Student: The target is a DUF1883 domain-containing protein: MKFVHQREHLNEDDLVVIECSRTCNIRLMNDANFRSFKNGGRHTYHGGAFDRFPAKITVPSSGFWNITIDTVGRKPDKDPGHKPTFSHSIKIVRRSPSQLR

The starting binder is an antibody Fv: VH: EVQLVESGGDLVKPGGSLKLSCAASGFIFSIHAMSWVRQTPDKRLEWVATITDDGSSTYYPDTVKGRFTISRDNAKNTLYLQMSSLKSEDTAMYYCTRIQLLYEVPTQEFKYWGQGTSVTVSS VL: NIMMTQSPSSLAVSAGEKVTMNCKSSQSLFNSKLNRNQLAWYQQKPGQSPKLLIYWASFLQSGVPDRFTGSGSGTDFTLTISSVQTEDLAVYYCHQGLGYDTSTFGGGTKLEIK

A model of the two together, with the target as the first chain:
Amino acid sequence: MKFVHQREHLNEDDLVVIECSRTCNIRLMNDANFRSFKNGGRHTYHGGAFDRFPAKITVPSSGFWNITIDTVGRKPDKDPGHKPTFSHSIKIVRRSPSQLR
Amino acid sequence: EVQLVESGGDLVKPGGSLKLSCAASGFIFSIHAMSWVRQTPDKRLEWVATITDDGSSTYYPDTVKGRFTISRDNAKNTLYLQMSSLKSEDTAMYYCTRIQLLYEVPTQEFKYWGQGTSVTVSS
Amino acid sequence: NIMMTQSPSSLAVSAGEKVTMNCKSSQSLFNSKLNRNQLAWYQQKPGQSPKLLIYWASFLQSGVPDRFTGSGSGTDFTLTISSVQTEDLAVYYCHQGLGYDTSTFGGGTKLEIK
Repeated sequence: MKFVHQREHLNEDDLVVIECSRTCNIRLMNDANFRSFKNGGRHTYHGGAFDRFPAKITVPSSGFWNITIDTVGRKPDKDPGHKPTFSHSIKIVRRSPSQLR
Repeated sequence: EVQLVESGGDLVKPGGSLKLSCAASGFIFSIHAMSWVRQTPDKRLEWVATITDDGSSTYYPDTVKGRFTISRDNAKNTLYLQMSSLKSEDTAMYYCTRIQLLYEVPTQEFKYWGQGTSVTVSS
Repeated sequence: NIMMTQSPSSLAVSAGEKVTMNCKSSQSLFNSKLNRNQLAWYQQKPGQSPKLLIYWASFLQSGVPDRFTGSGSGTDFTLTISSVQTEDLAVYYCHQGLGYDTSTFGGGTKLEIK
């Protein structure tokens, strides 16, 4: 597996909570940047490398966001054709209606 | 909507004490590091104090270290600044700010600001 | 202790003109663990609280018009307004926030619209 991907409509200040079994890259990207990411092109994102969990990122603006998780470049991987096994979870914590008045 | 509402600003004499409060709403208070930033009469902005989300660590510049104490009550969604040994150079508008939660490395970007509470230290 | 120097201290332009203002830090603001420059720009309109415009040197805060552009790296940073509007009348502050134990604002650039 090259990366984990989940597309969600998120609102500004929603919370993305991620667990991973190892150090990983976590990215939030809009659709255009996600297409560039998939194609190996230049892209912008929020997030980065995380080595402590749960990882928490607030959503920077309302809209559709692509949440990706991968382990590329985080550990030596010179075993071609072997995909690292890891476990993960993605939880979205929405701003509560009482907090959004 | 995110709101930060400061209170407790007053006129005090040099050497006096004052406790500022900041009521927070519209977000999950307990997961965000918070700061106080002040603006002096000459319009300079100065960072005053930062506290971690759980209150386990606090940080101050040398100008206020030992005189000011930042604290928080996550059950009440409230941030505090206890000021003591006040000096005339502490005269400023004091803003409550919320630091962006970008990832685990601690950096300071002040995403939301209150309207401020005015402190005047004058004899 | 990181010093932040802004220039010019003030300027006046006509609506529609391009504006450039500069910020220099006494040491690099690049955080290699994050691969980001820890430089922000704040706008303070008369009678208002400061407002975050740009973080990580070039990322626009939600709701900020795209006529605002942040650029630069290391110690030298620039805020550009491509076509100034009358509502852009403000003081603009640069800021470093490399960690929870350090935070420095520049002295500000006052922008006036003639």

Where do they meet?

Tutor: All structures and binding outcomes here are computed, not measured. Numbering runs sequentially along each chain, without an antibody scheme. The heavy-chain CDR-H3 loop lies against target G47, F50, K56 and T58, while heavy-chain R98 and K111 engage the acidic patch of target E12 and D13. Light-chain Y55, W56 and F59 surround target H46.

Student: What happens with heavy-chain T107S and light-chain Q61E?

Tutor: The threonine has no stable contact, and the glutamine grazes target E12. The pair is predicted to impair binding severely, so the starting design remains the current lead. No reliable pose emerges. A glutamate might repel target E12, but neither mutation is tested alone.

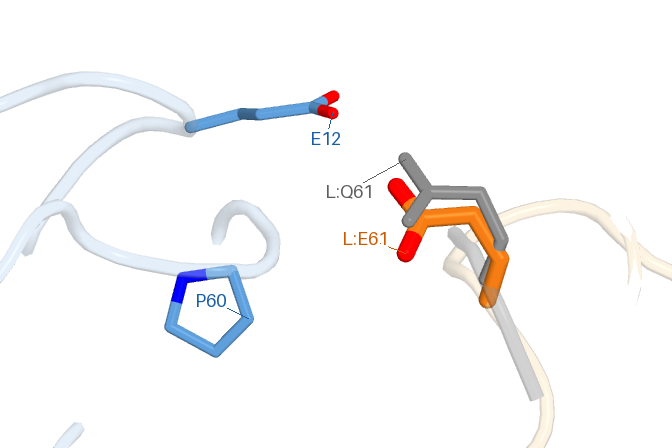
Light-chain Q61E is overlaid on the earlier pose near target E12 and P60, with the old side chain gray, the new one orange and target residues blue. Only one of the repeated predictions is pictured each time, with dashes for its possible hydrogen bonds; the text counts only contacts that most of the models share.

Student: And heavy-chain L102F with K111Y?

Tutor: The leucine brushes target G47, F50 and I57; the lysine forms salt bridges with target E12 and D13. The modelled interaction gets much weaker, and the variant is dropped. Its placement is uncertain. Tyrosine cannot keep those salt bridges, and phenylalanine may crowd the loop.

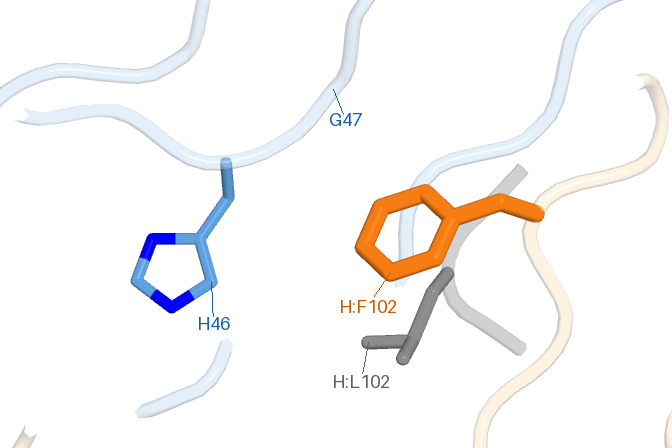
Heavy-chain L102F is shown beside target H46 and G47.

Student: What about heavy-chain E104R?

Tutor: The glutamate rests on target F50 and hydrogen-bonds to the backbone of D51 and R52, close to D51's negative charge. Predicted binding is essentially unchanged, so the current lead stays. Arginine bonds to the backbone of target A49, and heavy-chain Y112 gains a bond to target E12. Relief from repulsion may merely offset the lost contacts.

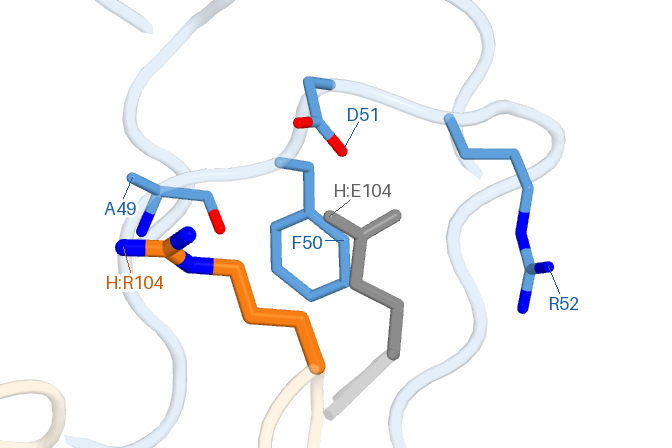
Heavy-chain E104R appears with target A49, F50, D51 and R52.

Student: Suppose the mutations are heavy-chain L102I and E104P.

Tutor: These replace the same loosely touching leucine and the glutamate by target D51. They are predicted to improve binding, and the variant becomes the current lead. Isoleucine settles against target G47, F50 and I57; proline meets target F50 and R52, with a backbone hydrogen bond to R52. Heavy-chain Y103 leaves target G47 and F50 to pair backbones with target K56, and light-chain K33 pairs likewise with target A49. Branched isoleucine and rigid proline may shape the loop to fit the target's strands, though their effects cannot be separated.

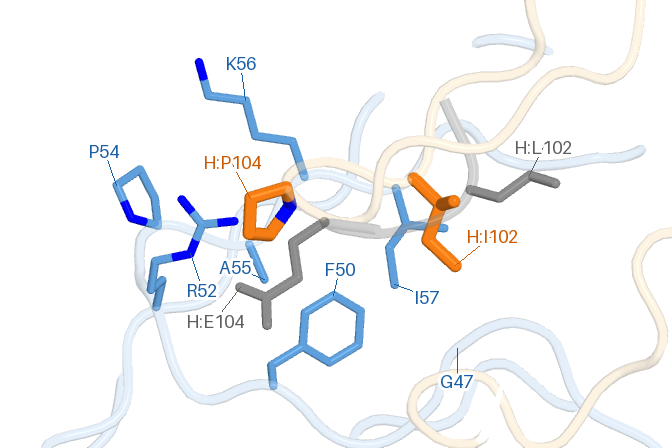
Heavy-chain L102I and E104P are shown among target G47, F50, R52, K56 and I57.

Student: How do heavy-chain G26K and light-chain Q61P fare?

Tutor: The glycine skims target R95 and L100, and the glutamine skims target E12. This variant is predicted to diminish binding and is set aside. Lysine just reaches target Q99, and proline has no lasting contact. The pose shifts: heavy-chain I102 gains a backbone bond to target G47 but loses its packing against G47 and F50. Losing flexible glycine or adding proline could strain the backbone.

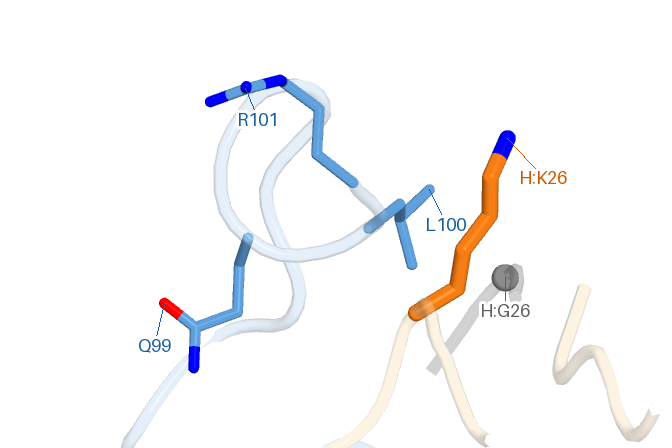
Heavy-chain G26K is drawn near target Q99, L100 and R101.

Student: What do heavy-chain I28T and light-chain S62N do?

Tutor: The isoleucine lies against target L100; the serine lightly touches target E12, P60 and S61. The modelled interaction gets stronger, and both mutations carry forward. Threonine makes no steady contact, while asparagine hydrogen-bonds to target E12 and sits against E12 and S61. Its longer polar side chain plausibly helps, but threonine may also contribute.

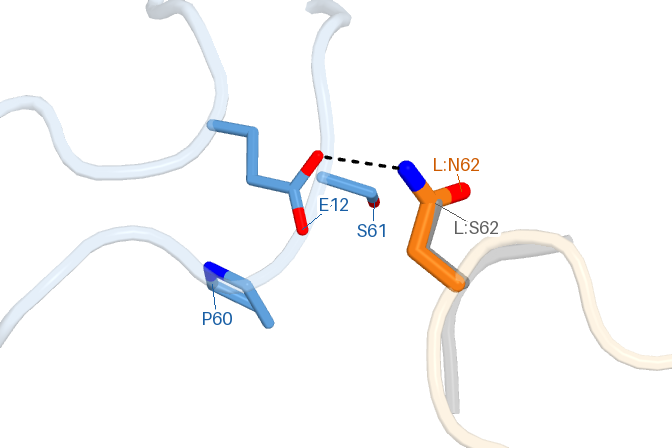
Light-chain S62N appears beside target E12, P60 and S61.

Student: And light-chain R36Q alone?

Tutor: The arginine leans on target Y45 and hydrogen-bonds to its backbone. The mutation is predicted to boost binding and joins the current lead. Glutamine only grazes target Y45 in this model, so the contacts do not explain the gain.

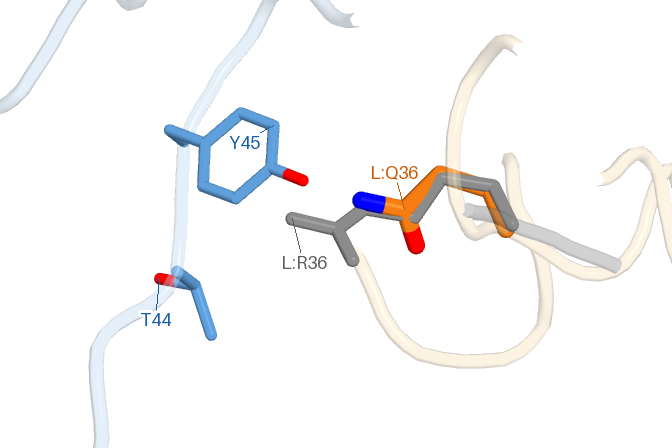
Light-chain R36Q is shown with target T44 and Y45.

Student: What about heavy-chain I102L and P104D with light-chain F59I?

Tutor: The isoleucine contacts target G47 and F50, the proline target F50 and R52, and the phenylalanine target T44, Y45 and H46. Together the mutations are predicted to diminish binding sharply, and none is kept. There is no trustworthy pose to inspect. Aspartate might repel target D51, and losing the proline's rigidity or the aromatic ring could also matter.

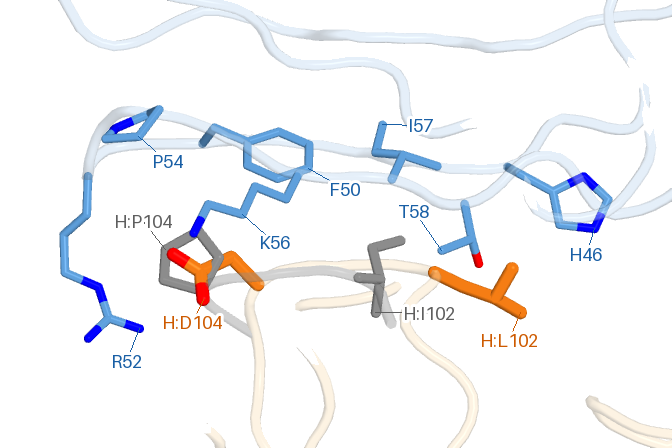
Heavy-chain I102L and P104D appear with target H46, F50, R52, K56 and I57.

Student: What does heavy-chain G26Q do?

Tutor: The glycine makes only glancing contact with target R95. Predicted binding holds about level, so the current lead keeps glycine. Glutamine makes a backbone hydrogen bond to target R95, while heavy-chain Y112 loses its bond to target D13, perhaps an even trade.

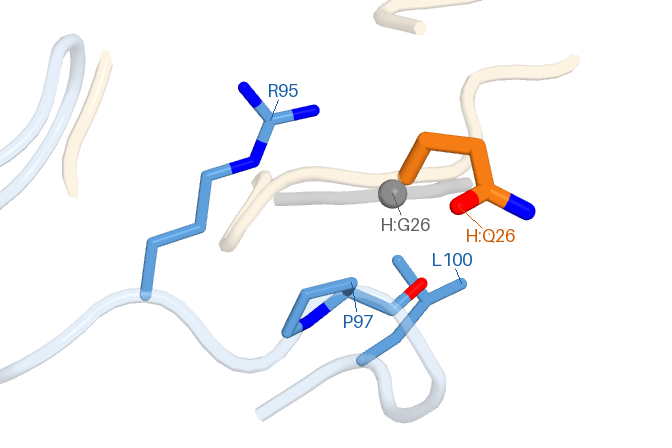
Heavy-chain G26Q is drawn beside target R95, P97 and L100.

Student: And light-chain Y55S?

Tutor: This framework tyrosine presses against target H46 and hydrogen-bonds to it. The modelled interaction gets weaker, so tyrosine stays. Serine has no stable contact, probably because it is too short. Heavy-chain Q100 now meets target H46, but heavy-chain K111 loses its salt bridges to target E12 and D13, suggesting that the ring also helps position its neighbours.

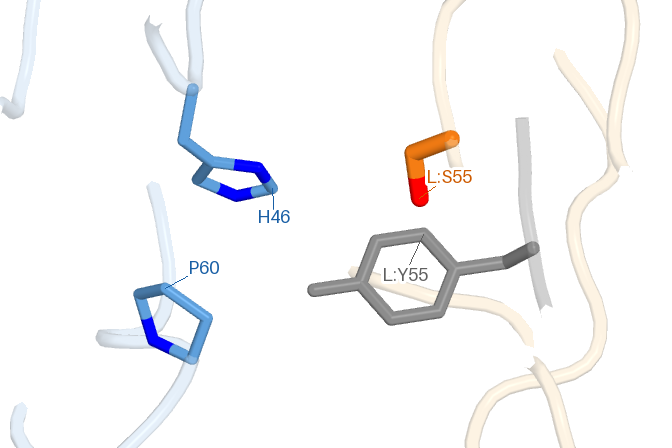
Light-chain Y55S is shown near target H46 and P60.

Student: How about heavy-chain L101F with light-chain L34P?

Tutor: The heavy-chain leucine nestles against target K56 and T58, pairing backbones with T58. The light-chain leucine brushes target Y45, G47 and G48. The variant is predicted to impair binding greatly and is discarded. Proline keeps those faint contacts, but phenylalanine moves to target H46, and the backbone pairings with target T58 and K56 disappear. The ring may be too bulky for that seat, although proline could share the blame.

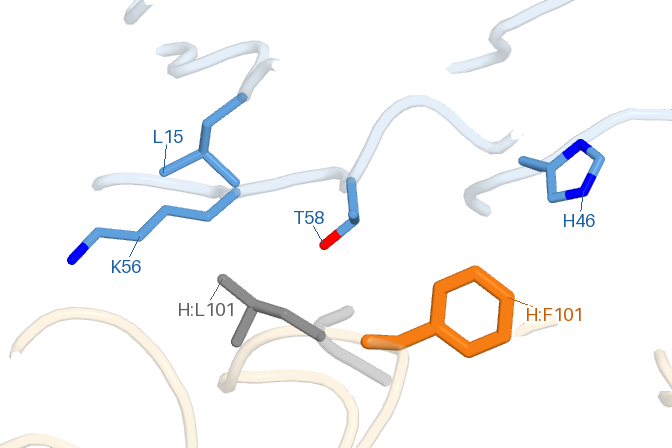
Heavy-chain L101F appears among target L15, H46, K56 and T58.

Student: What if heavy-chain I102L and light-chain N62S restore the starting residues?

Tutor: The isoleucine sits on target G47 and F50, and the asparagine engages target E12 and S61. Reverting them is predicted to diminish binding, so the current lead stands. Leucine contacts target F50 and I57, leaving G47, and heavy-chain Y103 stops packing against target K56. Serine bonds to target E12 but lacks asparagine's packing. Close fit may therefore matter at either position.

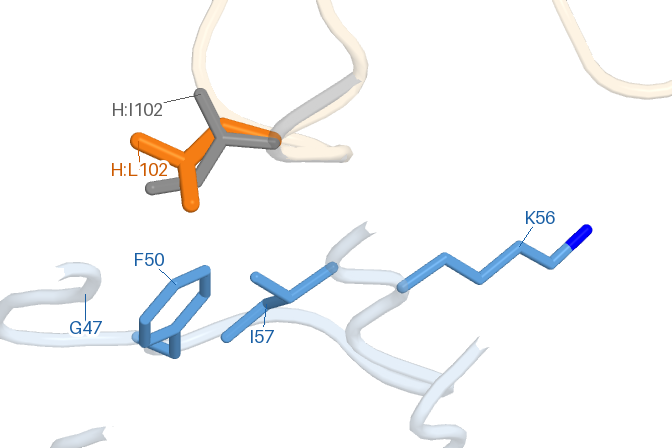
Heavy-chain I102L is shown with target G47, F50, K56 and I57.

Student: And heavy-chain L101T and Y103F with light-chain Q36R?

Tutor: The leucine covers target K56 and T58, the tyrosine lies against target K56 and pairs with its backbone, and the glutamine skims target Y45. The modelled interaction gets weaker, and nothing carries forward. Threonine keeps the pairing with target T58 but packs against L15 and K56. Phenylalanine preserves tyrosine's contacts, arginine bonds to target Y45's backbone, and heavy-chain D53 gains a salt bridge to target K56. These contacts leave the loss unexplained, though restoring arginine undoes an earlier predicted gain.

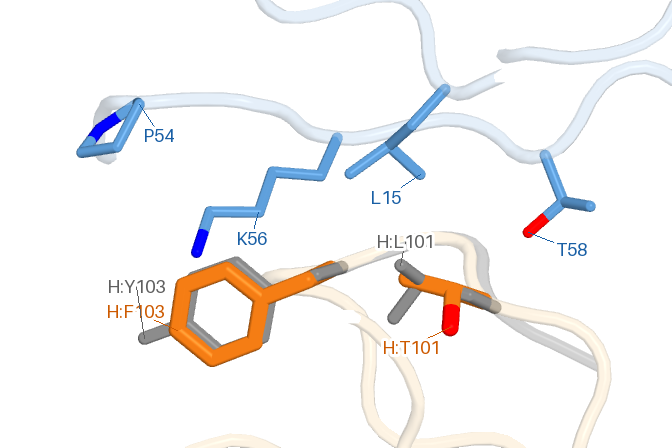
Heavy-chain L101T and Y103F are drawn beside target L15, P54, K56 and T58.

Student: What comes of heavy-chain G26Q and Y103N with light-chain Q38L?

Tutor: The glycine grazes target R95, the tyrosine holds target K56, and the light-chain glutamine has no steady contact. The combination is predicted to improve binding and becomes the current lead. Heavy-chain Q26 makes a backbone bond to target R95, asparagine keeps the pairing with target K56, and leucine has no steady contact either. However, heavy-chain I102 leaves target F50, and heavy-chain K111 and Y112 lose their links to target E12 and D13, respectively. The tyrosine ring seems dispensable, but the source of the gain is unclear, especially as heavy-chain G26Q alone is neutral.

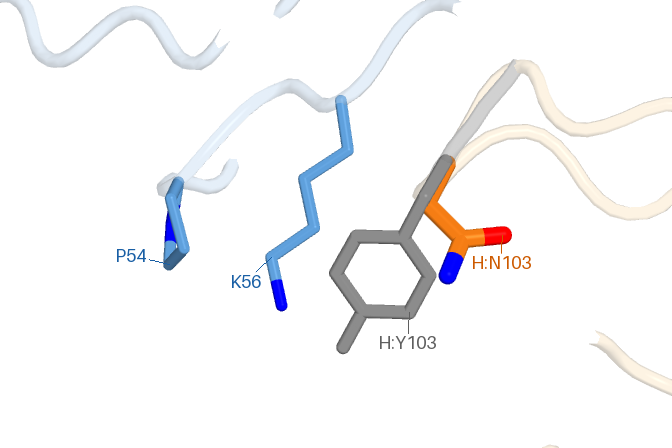
Heavy-chain Y103N appears near target P54 and K56.

Student: What about heavy-chain T28S and light-chain L34W?

Tutor: The threonine just reaches target Q99, and the leucine skims target Y45, G47 and G48. The modelled interaction gets far weaker, so neither mutation is kept. Serine has no stable contact. Tryptophan covers target G47, G48 and F50, while heavy-chain I102 loses target G47 and heavy-chain V105 loses target F50. The large ring may displace CDR-H3 from that surface.

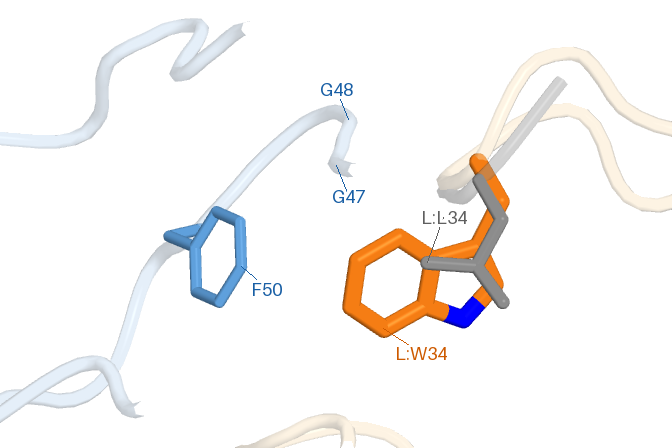
Light-chain L34W is shown with target G47, G48 and F50.

Student: Which design is best overall?

Tutor: It carries heavy-chain G26Q, I28T, L102I, Y103N and E104P with light-chain R36Q, Q38L and S62N. Its predicted binding is far stronger than the starting design's, and its interface is modelled with confidence.

Its sequence is: VH: EVQLVESGGDLVKPGGSLKLSCAASQFTFSIHAMSWVRQTPDKRLEWVATITDDGSSTYYPDTVKGRFTISRDNAKNTLYLQMSSLKSEDTAMYYCTRIQLINPVPTQEFKYWGQGTSVTVSS VL: NIMMTQSPSSLAVSAGEKVTMNCKSSQSLFNSKLNQNLLAWYQQKPGQSPKLLIYWASFLQNGVPDRFTGSGSGTDFTLTISSVQTEDLAVYYCHQGLGYDTSTFGGGTKLEIK

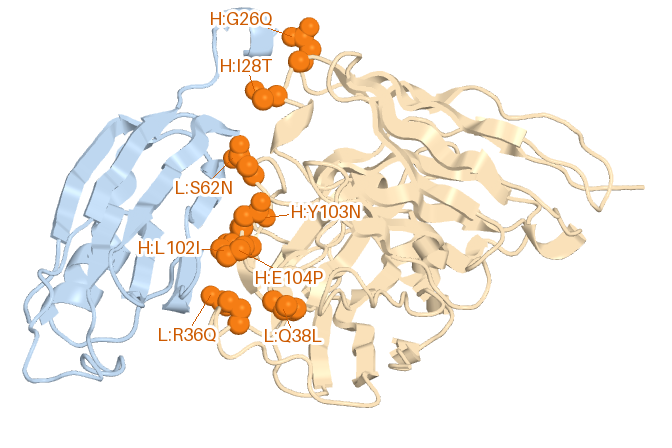
The final complex shows the target in pale blue, the binder in pale orange and side chains that differ from the start as orange spheres.

Student: So what does this target want from a binder?

Tutor: The predictions favor a CDR-H3 that pairs backbones with target T58 and K56 through heavy-chain L101 and position 103, where asparagine suffices. Compact nonpolar heavy-chain I102, P104 and V105 cover target G47, F50 and R52. Aromatic light-chain Y55, W56 and F59 enclose target H46. Positive heavy-chain R98 and K111 meet target D13, polar light-chain N62 meets target E12, and glutamine is preferred to arginine at light-chain 36.

They argue against shrinking light-chain Y55. Less certainly, because these mutations come in combinations, they disfavor large rings at heavy-chain 101, 102 or 111 and light-chain 34, and new acidic side chains near target E12 or D51.